# Shaping a minibinder against FlbT

FlbT is a repressor of flagellar biosynthesis in Alphaproteobacteria. The site considered here is mostly helical and combines hydrophobic, polar and charged side chains.

Target sequence: MQIHLKRGEKIYLNGAVVRVDRRTSLEFLNDVDFLLENHVIQAEEANTPLKQLYFVVQTMLIDPANSGITLELFKHLLCRTSDALDSRELLTALEGASRKVSEGRYFDALRLLRGAFGLEKQLMEARGANEGMAS

Starting minibinder, 81 residues: SSPFFRPLKKVMLTVLKKAIQDVKDAAGNDKKQAKITEGAQDLLRFLKADKKLIAAHKKAVDGRDFERARKVMIEVLKALQ

This is the structural model for those sequences.
């Protein structure tokens, strides 16, 4: 896998925080859990079910020493989110993300969740439009 | 102690706020209210809520007193904000 970093951009890799001083390309020759700075969400951004799940998985990647407590929270949030959804596409992404988390593959789980943000936003906008009509 | 626990606690409080509202919105659906309040038991432990509040919440959930369980969750939210 090849990634491109802009000057000053950070990457989180196996407990290290690395910053590049120029535009740089990295090629990972094996599977690695990593997180690019521009893919980090802040706690304040975790205001939807998928973003809350994303934030929890992000925490397991960045701080693996506390993964036991974080994993139990992930399982709880996953169950609640899955029970509230009737979108087959979202449920498929959640099932895939859960499987990746159980394998300790947090980067892959984050990618699956991020890929579903657009659909979640679309569904929430449709729900919000209905609520706005009712008010 | 993790430098990431404080941001994670903030997200967990947001989840708790939503759970409080979801119990109210599920009024009349005991199965749904039971599921939400049972899930909240783990959340209160993760938030390190006062032991008396955790016990009061569990007692309310076990007795299927979901309005009381919801009120205890509100007390936890207020104490931790």
């Amino acid at each position: 896998m090849q990634i491109h970093l802009k000057r000053g951009e950070k990457i989180y890799l196996n407990g290290a925080v690395v910053r590049v001083d120029r535009r740089t390309s990295l090629e990972f020759l094996n599977d690695v859990d990593f997180l690019l700075e521009n893919h980090v969400i802040q706690a304040e951004e975790a205001n939807t079910p998928l973003k809350q799940l994303y934030f929890v998985v992000q925490t397991m990647l960045i701080d693996p020493a506390n993964s036991g407590i974080t994993l139990e929270l992930f399982k709880h949030l996953l169950c609640r989110t899955s029970d509230a959804l009737d979108s087959r596409e979202l449920l498929t992404a959640l099932e895939g993300a859960s499987r990746k988390v159980s394998e300790g593959r947090y980067f892959d789980a984050l990618r699956l969740l991020r890929g579903a943000f657009g659909l979640e936003k679309q569904l929430m906008e449709a729900r919000g439009a209905n609520e706005g009509m009712a008010s | 102690s993790s430098p990431f626990f404080r941001p994670l606690k903030k997200v967990m409080l947001t989840v708790l706020k939503k759970a409080i509202q979801d119990v109210k919105d599920a009024a009349g659906n005991d199965k749904k209210q039971a599921k939400i309040t049972e899930g909240a038991q783990d959340l209160l432990r993760f938030l390190k809520a006062d032991k008396k509040l955790i016990a009061a919440h569990k007692k309310a959930v076990d007795g299927r007193d979901f309005e009381r369980a919801r009120k205890v969750m509100i007390e936890v939210l207020k104490a931790l904000q």

On the binder's first helix, P7, L8, V11, M12 and V15 cover a patch that includes target F55, L73 and L77. The second helix lies against target E72, L73, H76 and D83.

All structures and binding effects described here are predicted by computation, and none is measured. Each design makes one change to the reference, the best binder so far, which is initially the starting sequence.

## Salt bridges and the hydrophobic patch

K10D lowers predicted affinity. Binder K10 forms a salt bridge with target E44, and the variant has no reliably modelled binding arrangement. Aspartate probably turns an attraction into a repulsion between two acids.

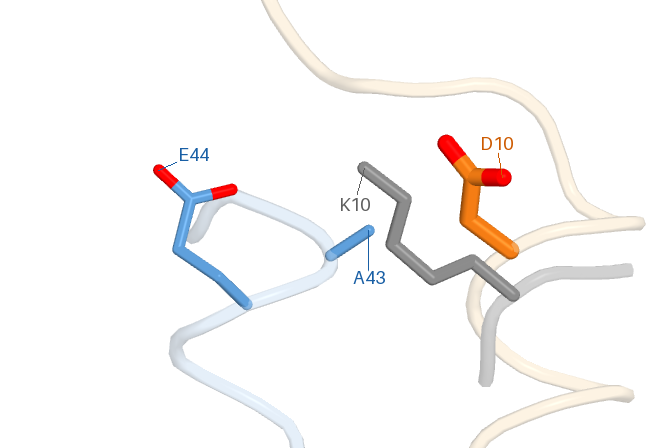
K10D is shown with target A43 and E44, with the old side chain in gray, the new one in orange and target residues in blue. Here and below, any dashes link polar atoms that lie close in one sampled model; the discussion ignores those that don't recur across predictions.

The M12W design is predicted to bind much more weakly. Binder M12 rests against target L73, whereas the variant cannot be placed with confidence. A rigid indole ring may be too bulky for space that flexible methionine can fill.

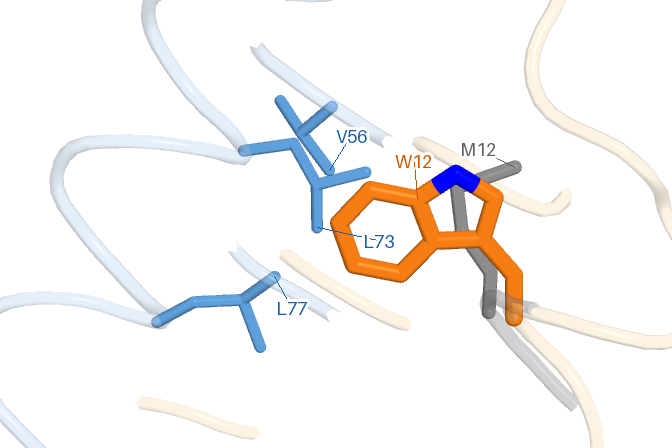
M12W is laid onto the reference pose beside target V56, L73 and L77.

K35R leaves predicted affinity about the same. Arginine keeps the salt bridge to target D83, though it lacks lysine's additional packing against that residue. Either positive group seems to serve, and the reference keeps K35.

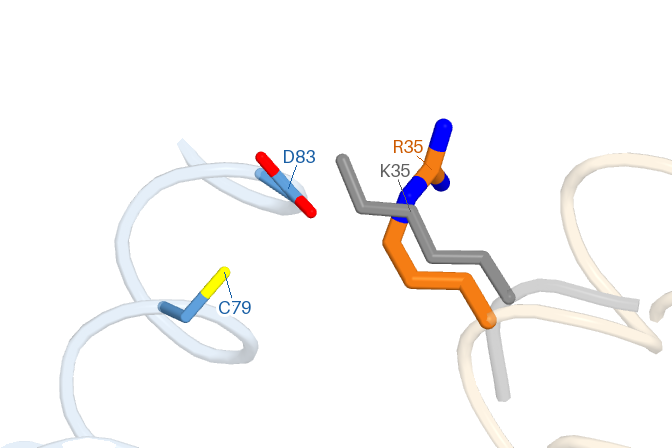
K35R is shown with target C79 and D83.

For D22A, the predicted effect is strongly negative. Alanine removes the carboxylate that pairs binder D22 with target R80, and the binder's placement becomes uncertain. Since alanine adds no bulk and suits helices, the lost charge is the likeliest cause.

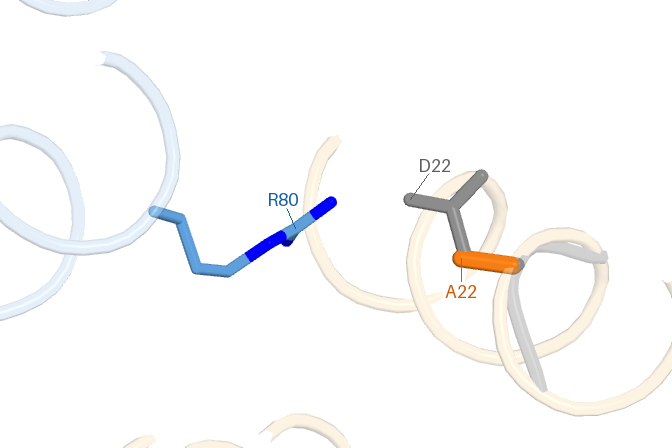
D22A is laid onto the reference pose beside target R80.

L8Y is expected to hurt binding. Binder L8 nestles against target F55 and L73, but the tyrosine variant yields no dependable complex. Its larger ring and polar hydroxyl probably fit this hydrophobic surface poorly.

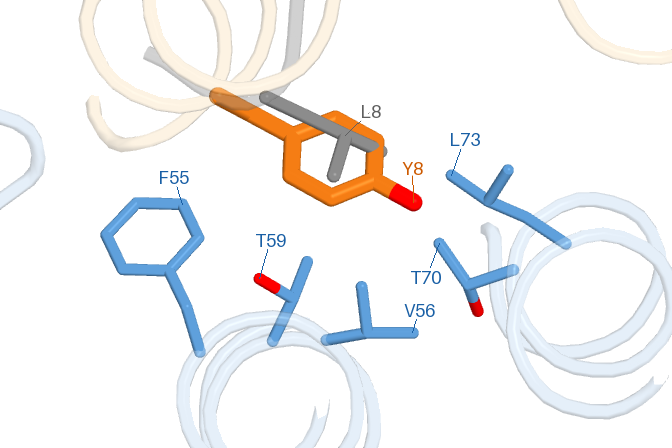
L8Y is shown among target F55, V56, T59, T70 and L73.

With L8P, predicted affinity is far lower. Again, no trustworthy arrangement replaces leucine's contacts with target F55 and L73. Proline has less reach and lacks a backbone amide hydrogen, so next to binder P7 it may also distort the helix. The starting sequence remains the reference.

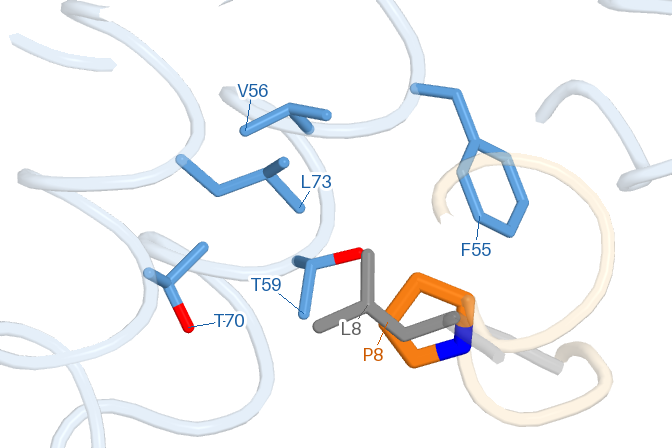
L8P is shown among target F55, V56, T59, T70 and L73.

## The first helix opposite target R80

The K18E design is predicted to bind more tightly and becomes the reference. Lysine only grazes target R80, which shares its positive charge. Glutamate forms a salt bridge with that arginine and a hydrogen bond to target Q52, so the charge reversal plausibly replaces repulsion with attraction.

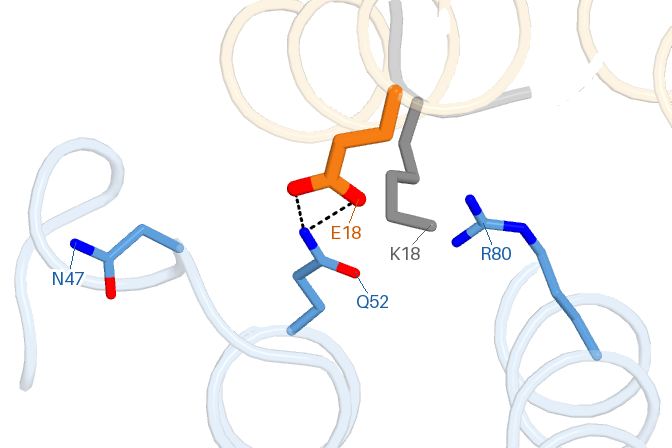
K18E is shown with target N47, Q52 and R80.

D22Y sharply lowers predicted affinity. Tyrosine cannot reproduce the aspartate's salt bridge to target R80, and the model leaves the complex in doubt. Small and large neutral replacements both fare badly, which suggests that this charge matters even with binder E18 present.

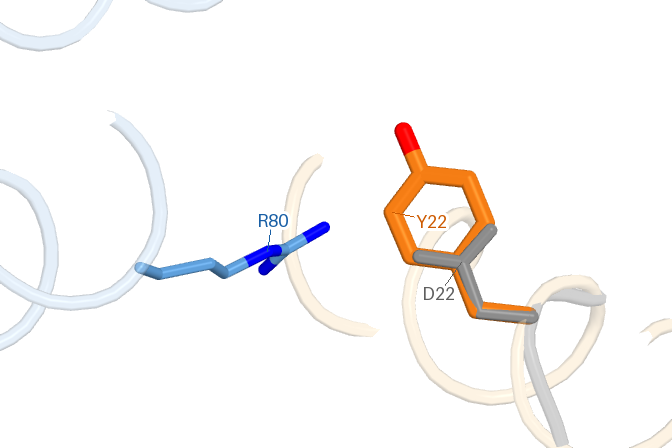
D22Y is shown beside target R80.

## The second helix at target E72 and L73

F46L has a positive predicted effect and joins K18E in the reference. Phenylalanine touches target E72, L73 and H76, while leucine retains the contacts with E72 and L73. Nearby, binder R45 gains a salt bridge to target E72. The smaller side chain may let the helix settle into a position that favors this pairing.

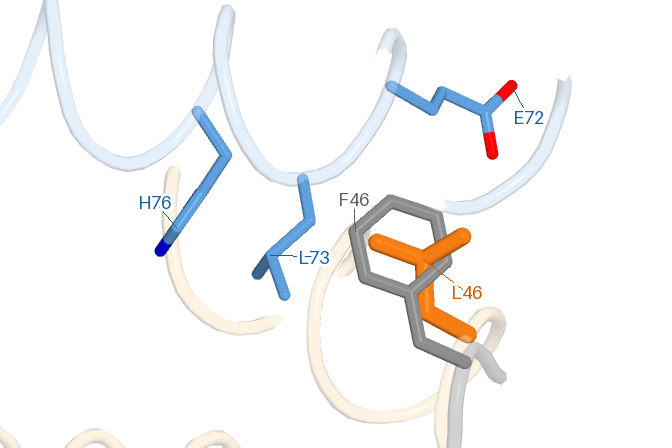
F46L is shown with target E72, L73 and H76.

## The start of the first helix

The predicted effect of F5E is roughly neutral, so the reference keeps F5. Neither side chain makes a lasting contact with the target, which may explain the tolerance. Elsewhere, binder V15 loses its packing against target R80, and binder K35 its packing against target D83, without evident cost.

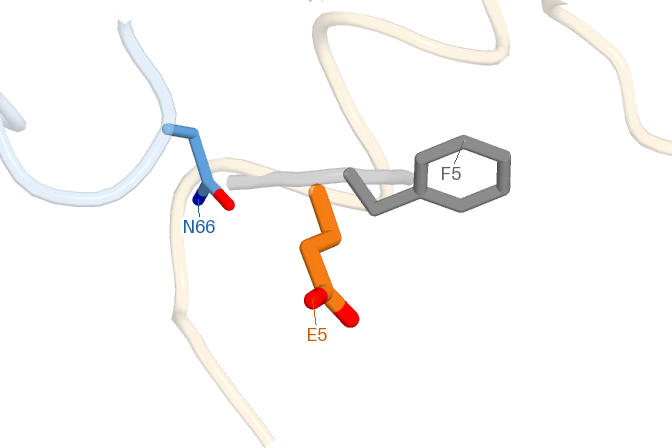
F5E is shown with target N66.

F4T is expected to help binding and is carried forward. Phenylalanine lies against target I62 and D63. Threonine instead touches target T59 and D63 and makes a hydrogen bond to the latter. A small polar residue seems better suited than an aromatic ring to this acidic neighbor.

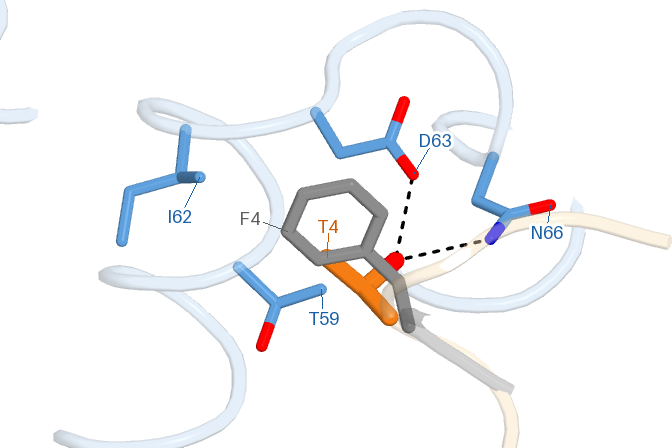
F4T is shown with target T59, I62, D63 and N66.

## Beside target H76 and R80

Predicted affinity is higher with A19E, and this design becomes the reference. Alanine scarcely reaches target R80. The longer glutamate lies along that arginine, forms a salt bridge with it and makes a hydrogen bond to target H76. Binder positions 18, 19 and 22 fall within about one helical turn, so their acids can gather around the same positive group, a likely source of the gain.

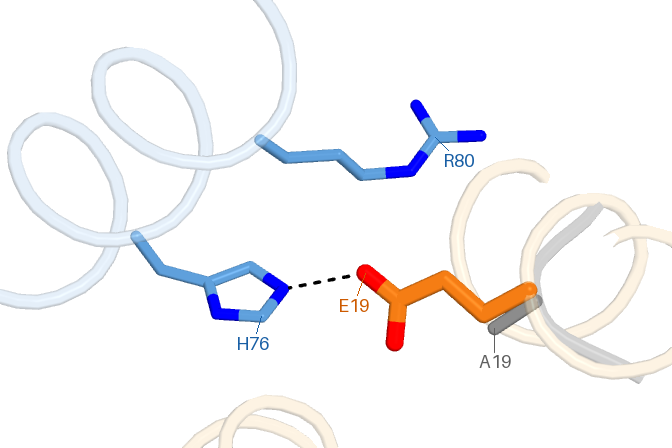
A19E is shown with target H76 and R80.

## Loops and polar contacts

S2N makes little difference to predicted affinity and is not kept. Binder S2, in the N-terminal loop, makes a hydrogen bond to target N66 in the reference. Asparagine only brushes target D63 and N66, and binder T4 loses its contact with target T59. These particular interactions appear to contribute little.

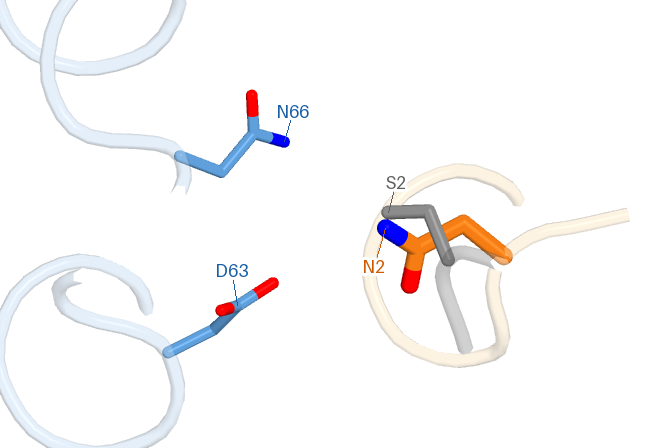
S2N is shown with target D63 and N66.

The D22E design is predicted to bind about as tightly as the reference, which keeps D22. Glutamate preserves the salt bridge to target R80, although binder V15 no longer rests against target Q52. Together with the alanine and tyrosine variants, this suggests that charge matters more here than exact length.

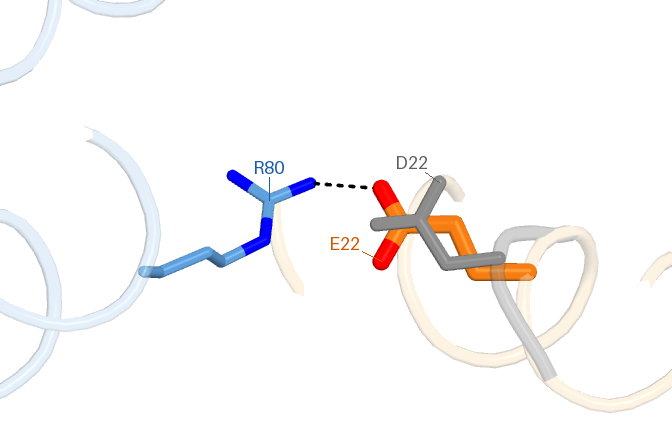
D22E is shown beside target R80.

With K35T, predicted affinity is essentially unchanged, and K35 stays in the reference. Threonine gives up lysine's packing and salt bridge with target D83 and finds no regular partner. Since lysine, arginine and threonine fare alike, this bridge appears dispensable: seeing a salt bridge in a model does not establish its worth.

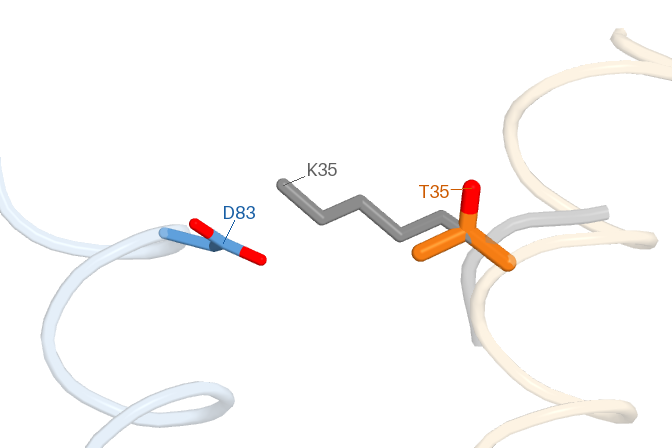
K35T is shown with target D83.

R64K is expected neither to help nor to hurt, and it is not carried forward. This binder loop position has no persistent target contact with either residue. Exchanging one positive side chain for another away from the interface probably disturbs little.

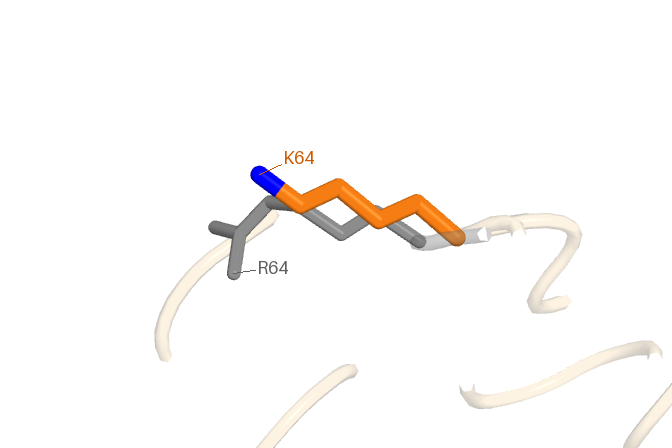
R64K is shown with no target residue close enough to be drawn.

E19W has a strongly negative predicted effect. Tryptophan presses against target H76, L77 and R80, but loses glutamate's hydrogen bond to H76 and salt bridge to R80. Elsewhere, binder K35 and I36 gain contacts with target C79 and R80, respectively, and binder D42 gains a hydrogen bond to target H76.

Against these gains, binder E18 loses its salt bridge to target R80, binder G39 its backbone hydrogen bond to target H76, and binder T4 its contact with target T59. The bulky ring seems to rearrange the interface, with new packing that cannot compensate for the lost charge pairs. The reference keeps E19.

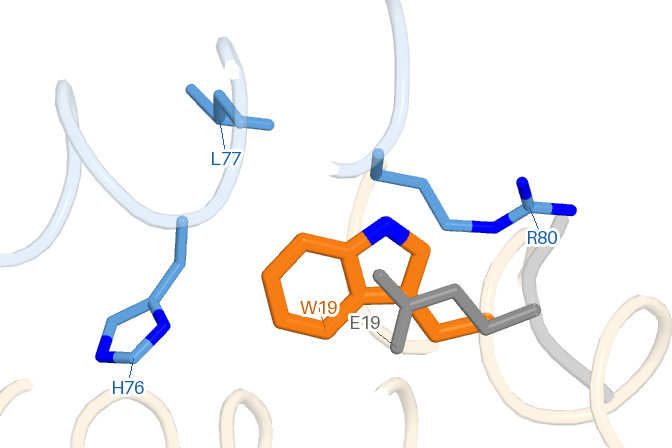
E19W is shown with target H76, L77 and R80.

## The whole interface

The best design is F4T+K18E+A19E+F46L. Its predicted affinity is far higher than that of the starting binder, and its interface is modelled with confidence.

Final sequence: SSPTFRPLKKVMLTVLKEEIQDVKDAAGNDKKQAKITEGAQDLLRLLKADKKLIAAHKKAVDGRDFERARKVMIEVLKALQ

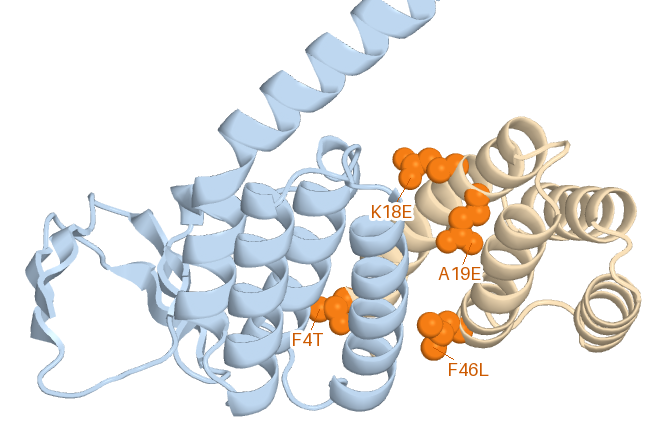
The final complex shows the target in pale blue and the binder in pale orange, with side chains that differ from the start as orange spheres.

Against FlbT, the predictions favor an acidic cluster around target R80: glutamate at binder positions 18 and 19, and aspartate or glutamate at 22. Binder E18 and E19 also reach target Q52 and H76, respectively. Over the hydrophobic patch of target F55, L73 and L77, the predictions favor keeping binder L8 and M12. Binder P7, V11 and V15 also cover this surface, although no design tests them.

Smaller side chains are favored over phenylalanine at binder position 4, where threonine makes a hydrogen bond to target D63, and at position 46, where leucine meets target E72 and L73. Binder position 10 favors lysine opposite target E44, while binder positions 2, 5, 35 and 64 tolerate the changes tried.

In the binder, the predictions argue against aspartate at 10, tyrosine or proline at 8, tryptophan at 12 or 19, and loss of the negative charge at 22.